A phenylalanine exposed at the end of a helix is the most distinctive residue of this site, where nonpolar side chains lie among lysines and acidic groups. The target is a putative bipartite prolipoprotein diacylglyceryl transferase and phosphatase domain protein from Paracholeplasma, possibly represented here by one domain, and the binder is a nanobody. All structures and binding outcomes are computed estimates, none of them tested by experiment.

Target sequence: MIDTVLFDLDGTLVDTNELIIDTVDHVFKTHLKQHQLEREDYIKFIGPTLRESFLNYAKSEAEIDYLIKAYKEKNLELHDHYVKAFEGASLLLSELKKEGYQLAIVSSKMNHMVRRGLAVTNLISFFDVIIGSDDVIKHKPDKEPILKALSFFKEVKKAIYVGDHPNDIMAAKNANIMSCGMNYSLHKEALLKANADFYIDSLIQLKEVLQHV

Starting nanobody: EVQLVESGGGLVQPGGSLRLSCAASGFIFSFRVMSWVRQAPGKGLEWIGRIDGAGYTNYNPSLESLVTISRDNSKNTLYLQMNSLRAEDTATYYCARELLRYLGGRYSYYMDVWGQGTTVTVSS

Here is the predicted structure of the unmutated complex.
């Protein structure tokens, strides 16, 4: 019986897809004008860390640091206007908490921005543990972020990681826990190829998955 | 039931080496941070180091050159390798399971399960 549920934030619990896309578009049009990217290229920034994502476009560590800074400034400017919870998030988390599930966030976003997104959407109080990119050395698809989150819980019998990016599924596999992919993902083809244990169309359907296993 | 059982202690000559084992059961070993702690006769507890489920280690700086912590997640076993042993390394050695807590704006580790210990005596 699953007793612990870990969630990605962006694209899973909170709809930050257009925020990320519009922020990346701004950074490229302002600081990387030589690259003519399409929406499908910007979508690749959803999931990985900013450093991993900019690595392919920068010539040096200093340029990556500059691009990350530019991204963060624009992202913060747009953040609170764009960020909304996916339908059913609050209801699902409330029901899971009432039933005694242990709940964690494991995200490739910096911890303080994870907390900001959860606060804006009134979801922050549901989570016992919040792991951001700055809480770990290795990032998804490595198992470290998941194992760090699990280390906060006194007892874990069975866990599932819920996400929208193939890195989420692979991190779960590498940590030897179950995985659930969200069918509303902008990465759906790659997500399906990652072979999660479950796929669901909406967050509330996770209750049926937890009862099934 | 959660159990930690140390083994491999005994009498060893100064300059010698020893490898301690800790067999874990009753929980998912690979999910947990594990540690070694020792207590010399008449002294307090001294933290040796920890290792997370991914294999990353942190050591007491005063012991870092003398010890190596490892784990085999497939065998649910934690190890402590000690080299160049000295009389002051005489102690009871405990393995412990750690729990991470966030208190006062920082992360802290607490030991929630302890083994019974295994005694190492370094004597000429």
């Amino acid at each position: 019986m699953i007793d612990t549920v870990l969630f990605d934030l962006d694209g899973t619990l909170v709809d930050t897809n257009e925020l990320i896309i519009d922020t990346v578009d701004h950074v490229f049009k302002t600081h990387l004008k030589q690259h003519q990217l399409e929406r499908e290229d910007y979508i690749k920034f959803i999931g990985p860390t900013l450093r991993e994502s900019f690595l392919n476009y920068a010539k040096s560590e200093a340029e990556i640091d500059y691009l990350i800074k530019a991204y963060k400034e624009k992202n913060l400017e747009l953040h609170d206007h764009y960020v909304k919870a996916f339908e059913g998030a609050s209801l699902l988390l409330s029901e899971l908490k009432k039933e005694g599930y242990q709940l964690a966030i494991v995200s490739s976003k910096m911890n303080h921005m994870v907390r900001r997104g959860l606060a804006v959407t009134n979801l922050i109080s549901f989570f016992d543990v919040i792991i951001g990119s700055d809480d770990v050395i290795k990032h998804k698809p490595d198992k470290e972020p998941i194992l760090k989150a699990l280390s906060f819980f006194k007892e874990v019998k069975k866990a599932i990681y819920v996400g929208d990016h193939p890195n989420d599924i692979m991190a779960a596999k590498n940590a030897n826990i179950m995985s659930c992919g969200m069918n509303y993902s902008l990465h759906k083809e790659a997500l399906l190829k990652a072979n999660a244990d479950f796929y669901i169309d909406s967050l509330i359907q996770l209750k049926e998955v937890l009862q099934h296993v | 039931e959660v159990q930690l059982v140390e083994s491999g202690g005994g009498l060893v000559q100064p300059g010698g080496s020893l490898r301690l084992s800790c067999a874990a059961s009753g929980f998912i070993f690979s999910f947990r941070v594990m540690s070694w702690v020792r207590q010399a006769p008449g002294k307090g507890l001294e933290w040796i180091g920890r290792i997370d489920g991914a294999g990353y280690t942190n050591y007491n700086p005063s012991l870092e050159s003398l010890v190596t912590i490892s784990r085999d997640n497939s065998k649910n076993t934690l190890y402590l390798q000690m080299n160049s042993l000295r009389a002051e390394d005489t102690a009871t050695y405990y393995c412990a399971r750690e729990l991470l807590r966030y208190l006062g704006g920082r992360y802290s580790y607490y030991m929630d399960v302890w083994g019974q210990g295994t005694t190492v005596t370094v004597s000429s």

Numbering runs sequentially along each chain rather than by an antibody scheme. Initially, the binder's CDR3 gathers around that phenylalanine, target F152, while CDR1 covers a nonpolar patch near target L147 and CDR2 faces target E144. Each step is compared with the reference, the best design up to that point.

## Step 1: L100S

Serine replaces binder L100, a CDR3 residue that rests against target S151 and F152 and shares a backbone hydrogen bond with S151. The variant ranks worse and is set aside. No reliable pose emerges, but serine is probably too small and polar to cover the aromatic ring.

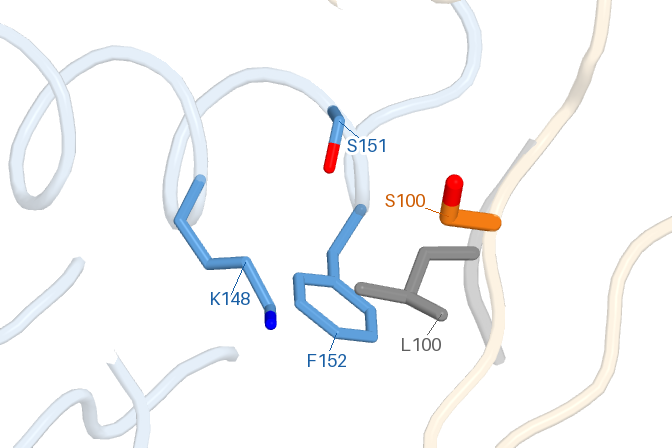
L100S beside target K148, S151 and F152, with the old side chain in gray, the new one in orange and target residues in blue. Only one of the repeated predictions is pictured each time, with dashes for its possible hydrogen bonds; the text goes by what most predictions agree on, which may be fewer bonds.

## Step 2: D52E

In CDR2, binder D52 lies near the like charge of target E144 and is lengthened to glutamate. The result is a predicted gain, and D52E enters the reference. E52 remains close to E144 but forms a salt bridge with target K148, which the extra methylene apparently brings within reach.

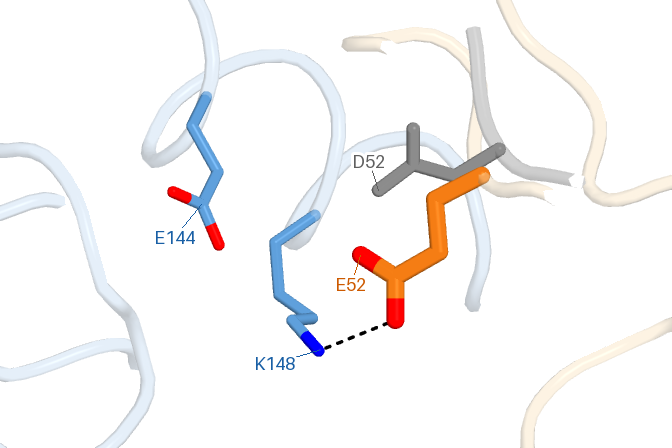
D52E with target E144 and K148.

## Step 3: G53E/A54R

Two small CDR2 residues become large and charged: binder G53, which grazes target K143 and L147, and A54, which sits against target K143 and E144. The pair ranks far worse and is dropped. The complex cannot be modelled with confidence. Crowding against the helix or lost glycine flexibility could be responsible, and neither change can be blamed alone.

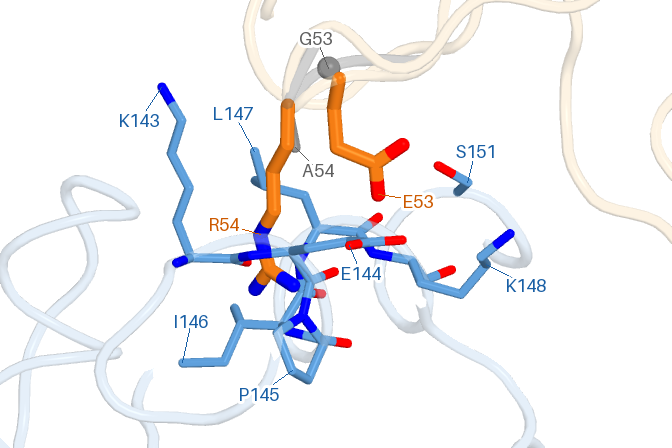
G53E/A54R laid onto the reference pose, near target K143, E144, L147 and K148.

## Step 4: E52K

The charge is reversed at binder E52, the partner of target K148 and neighbour of target E144. A large predicted loss follows, so glutamate stays. Although the variant's placement is uncertain, the three residues tried here suggest that pairing with K148 matters more than relieving repulsion from E144.

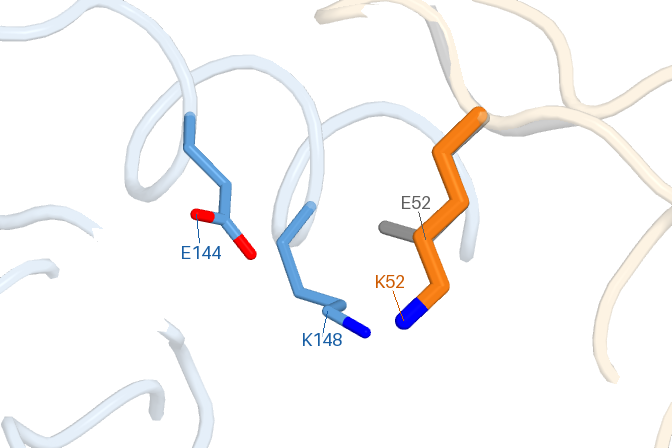
E52K superimposed on the reference pose, with target E144 and K148.

## Step 5: F31M

Binder F31, in CDR1, nestles among target L147, L150, V156 and I177 and is exchanged for methionine. This design ranks far worse, and F31 is retained. There is no dependable pose to inspect. Since methionine is also nonpolar, the patch seems to favor the breadth and rigidity of a ring.

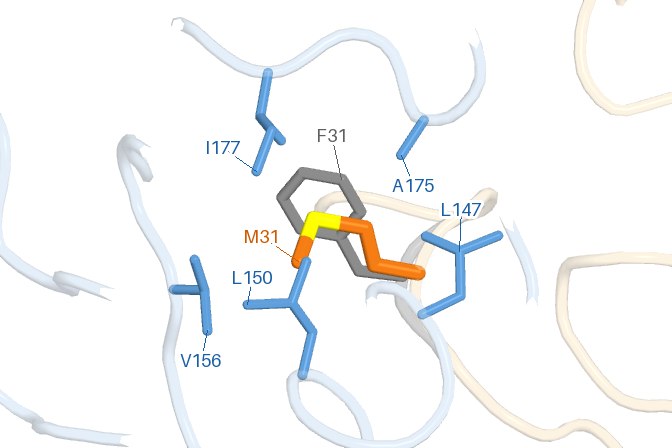
F31M placed on the reference pose, among target L147, L150, V156, A175 and I177.

## Step 6: S30M

Methionine is next placed at binder S30, a CDR1 residue that only brushes target L147. The variant ranks better and becomes the reference. M30 lies against target L147, A175 and N176, probably extending the buried surface beside binder F31. Elsewhere, binder Y107 gains a hydrogen bond to the backbone of target D135.

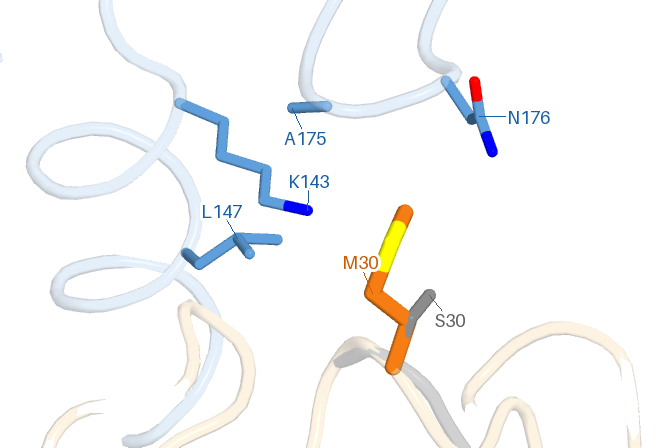
S30M with target K143, L147, A175 and N176.

## Step 7: M30S/R101T

Binder M30, in contact with target L147, A175 and N176, reverts to serine, while R101 in CDR3, now only skimming target F152, becomes threonine. The predicted loss is large, and neither change is kept. S30 scarcely reaches L147, and T101 touches F152 as lightly as arginine did. Undoing the previous step presumably explains part of the loss; the contacts do not show what R101T adds.

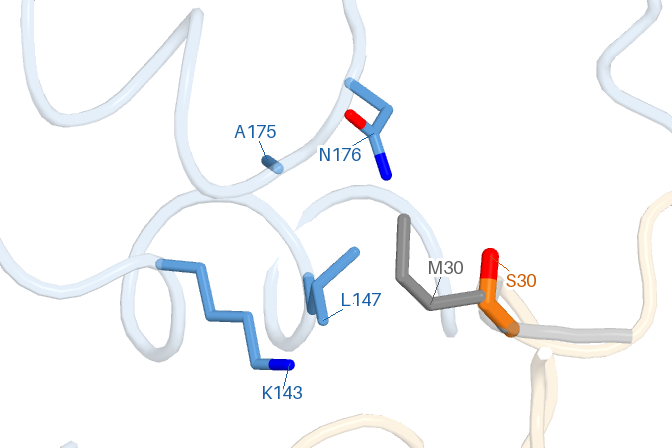
The M30S change with target K143, L147, A175 and N176.

## Step 8: L99T

Threonine takes the place of binder L99, which leans on target F152 and F153 from CDR3. It ranks far worse, leaving the reference unchanged. The binding arrangement is no longer well defined, plausibly because a shorter, partly polar side chain covers the two phenylalanines poorly.

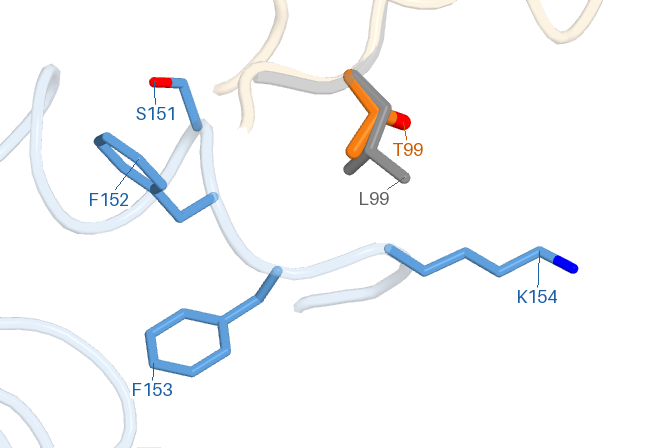
L99T beside target S151, F152, F153 and K154.

## Step 9: I28V/V33I

In CDR1, binder I28, which contacts target K157, is shortened, and V33, at the fringe of target S151, is lengthened. Together they give a predicted gain, and both are carried forward. V28 only grazes target V156 and K157, whereas I33 settles against S151.

Binder M30 also reaches target K143, and binder R97 forms a salt bridge with target E155. Meanwhile, binder F31 loses a backbone hydrogen bond to S151, and binder Y107 loses its contact with target K148 and its bond to the backbone of target D135. The benefit may come from this wider resettling and cannot be assigned to either change.

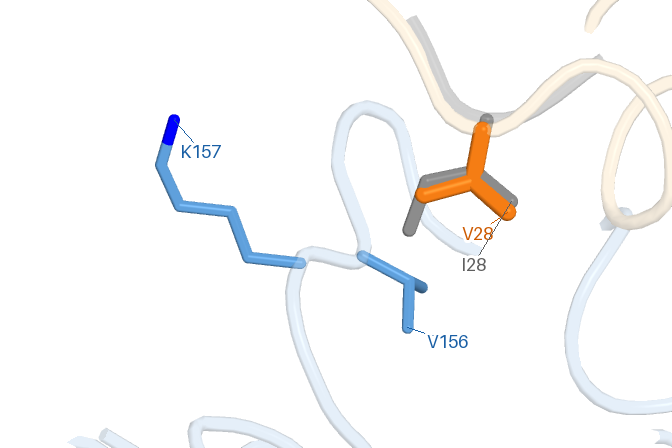
The I28V change with target V156 and K157.

## Step 10: I33G

Glycine removes the side chain that binder I33 sets against target S151. The design ranks worse, so isoleucine remains. G33 hardly meets S151, although binder F31 regains its backbone bond there and binder Y107 contacts target D135. These additions apparently fail to offset the lost packing or a looser backbone.

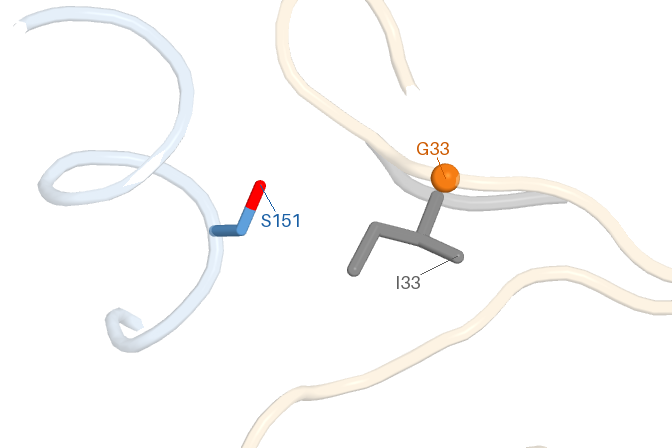
I33G next to target S151.

## Step 11: L100A/R101P

Alanine replaces binder L100, which contacts target S151 and F152 and bonds to the S151 backbone, and proline replaces binder R101, a marginal neighbour of F152. The outcome is a large predicted loss, and both are discarded. A100 still touches F152 but loses the hydrogen bond, and P101 has no stable contact. Binder L99 and Y102 both leave F152, and L99 also leaves target F153. The loop seems to be displaced, whether by the smaller side chain, proline's constrained backbone or both.

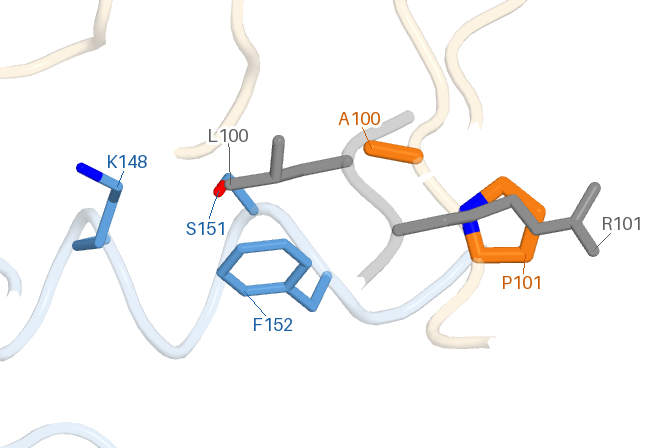
L100A/R101P with target K148, S151 and F152.

## Step 12: L100S

Serine is tried again at binder L100, which in the current reference still lies on target S151 and F152 with its backbone bond intact. This time the variant ranks far worse, and leucine is kept. S100 touches F152, but the bond to S151 disappears, as do the contacts of binder L99 with target F152 and F153 and the hydrogen bond from binder Y107 to target D135. The leucine probably positions the surrounding loop, which fits all three variants at this position.

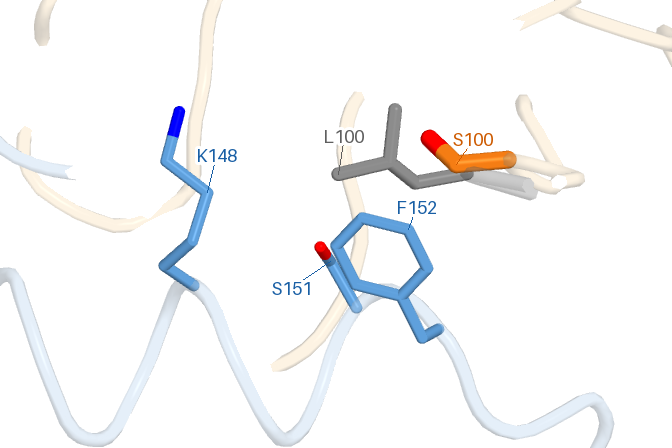
L100S in the later design, with target K148, S151 and F152.

## Step 13: Y102R

Binder Y102, another CDR3 residue resting on target F152, becomes arginine. The change ranks better and joins the reference. R102 preserves the F152 contact and adds a salt bridge with target D135, despite approaching the like charge of target R115. Binder Y56 also gains contact with target K138. Arginine likely suits this boundary because it offers both a surface for the ring and a charge for the carboxylate.

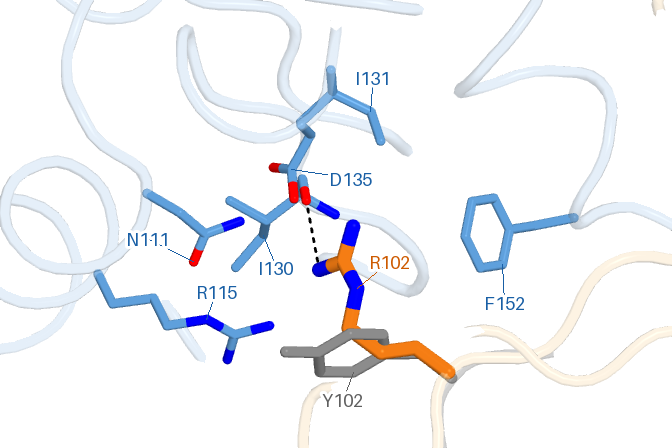
Y102R among target N111, R115, I130, I131, D135 and F152.

## Step 14: G53R/R97K

Arginine replaces binder G53, which lightly touches target L147, and lysine replaces binder R97, the CDR3 salt-bridge partner of target E155. A large predicted loss rules out the pair. No trustworthy pose is obtained. Both variants that enlarge position 53 fare poorly, suggesting limited room, but each carries a second change, and the shorter lysine might also miss E155.

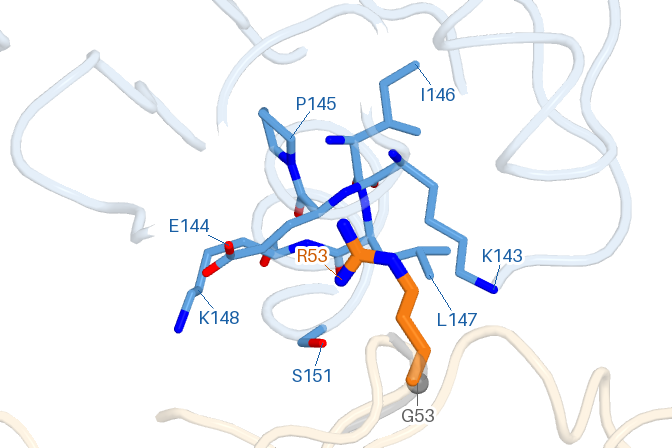
The G53R change laid onto the reference pose, near target K143, E144, L147 and S151.

## Step 15: D112S

Binder D112, late in CDR3 and only just in contact with target K154, is changed to serine. It ranks worse and is not adopted. S112 makes no persistent contact, though binder R32 gains a hydrogen bond to the backbone of target F153. The contacts explain little here; a longer-range attraction to K154 may have been lost.

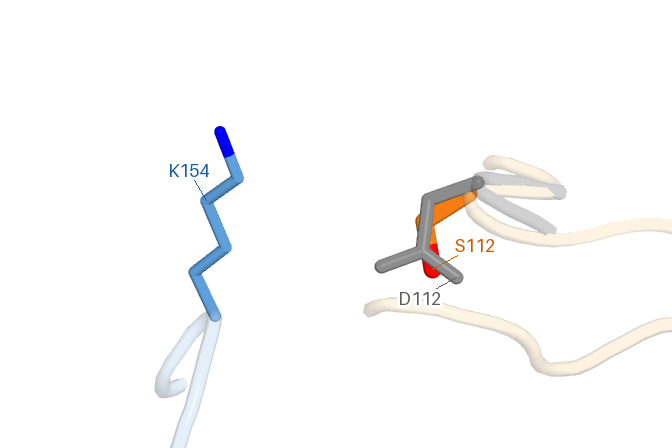
D112S with target K154.

## Step 16: R32K

In CDR1, binder R32 donates a hydrogen bond to the backbone of target K154 and is replaced by lysine. The ranking is essentially unchanged, and the reference keeps arginine. K32 bonds to the backbones of target F153 and K154, suggesting that either positively charged donor can serve.

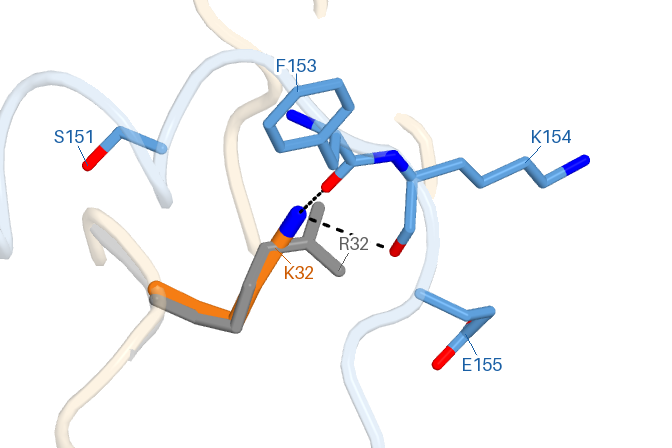
R32K with target S151, F153, K154 and E155.

## The final design and what the site favors

The best design is the reference established in step 13, carrying I28V/S30M/V33I/D52E/Y102R. It ranks far better than the starting nanobody, and its interface is predicted with confidence.

Final nanobody: EVQLVESGGGLVQPGGSLRLSCAASGFVFMFRIMSWVRQAPGKGLEWIGRIEGAGYTNYNPSLESLVTISRDNSKNTLYLQMNSLRAEDTATYYCARELLRRLGGRYSYYMDVWGQGTTVTVSS

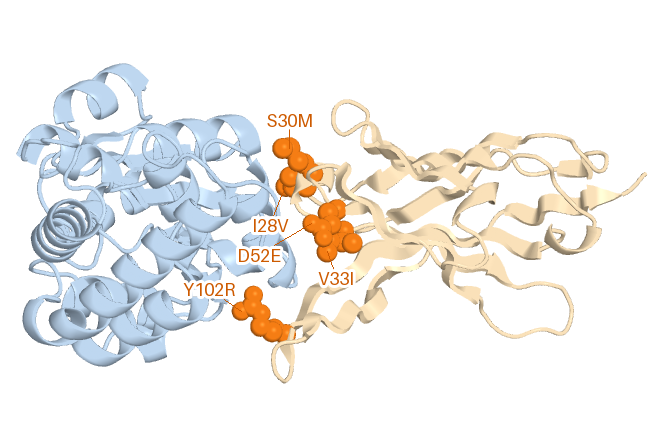
The whole final complex, with the target in pale blue, the binder in pale orange and side chains that differ from the start as orange spheres.

The predictions favor a binder that covers two nonpolar areas. The patch formed by target L147, L150, V156 and I177 prefers the ring of binder F31, with a long nonpolar residue at position 30 extending the cover toward target A175 and N176. Around target S151, F152 and F153, the preference is for leucines at binder positions 99 and 100, with the backbone of L100 bonded to S151. An aliphatic side chain at binder position 33 adds packing on S151.

At the rim, the predictions favor charges long enough to reach a partner, even with a like charge nearby: binder E52 for target K148 and binder R102 for target D135. The best design also pairs binder R97 with target E155 and retains the acidic binder D112, while position 32 accepts arginine or lysine as a donor to the target backbone.

The changes predicted to weaken binding are small or polar residues at binder positions 30, 99 and 100, loss of the ring at 31, glycine at 33, lysine at 52 and serine at 112. Large charged residues at 53 and 54, and threonine or proline at 101, also look best avoided, although that evidence comes only from paired changes.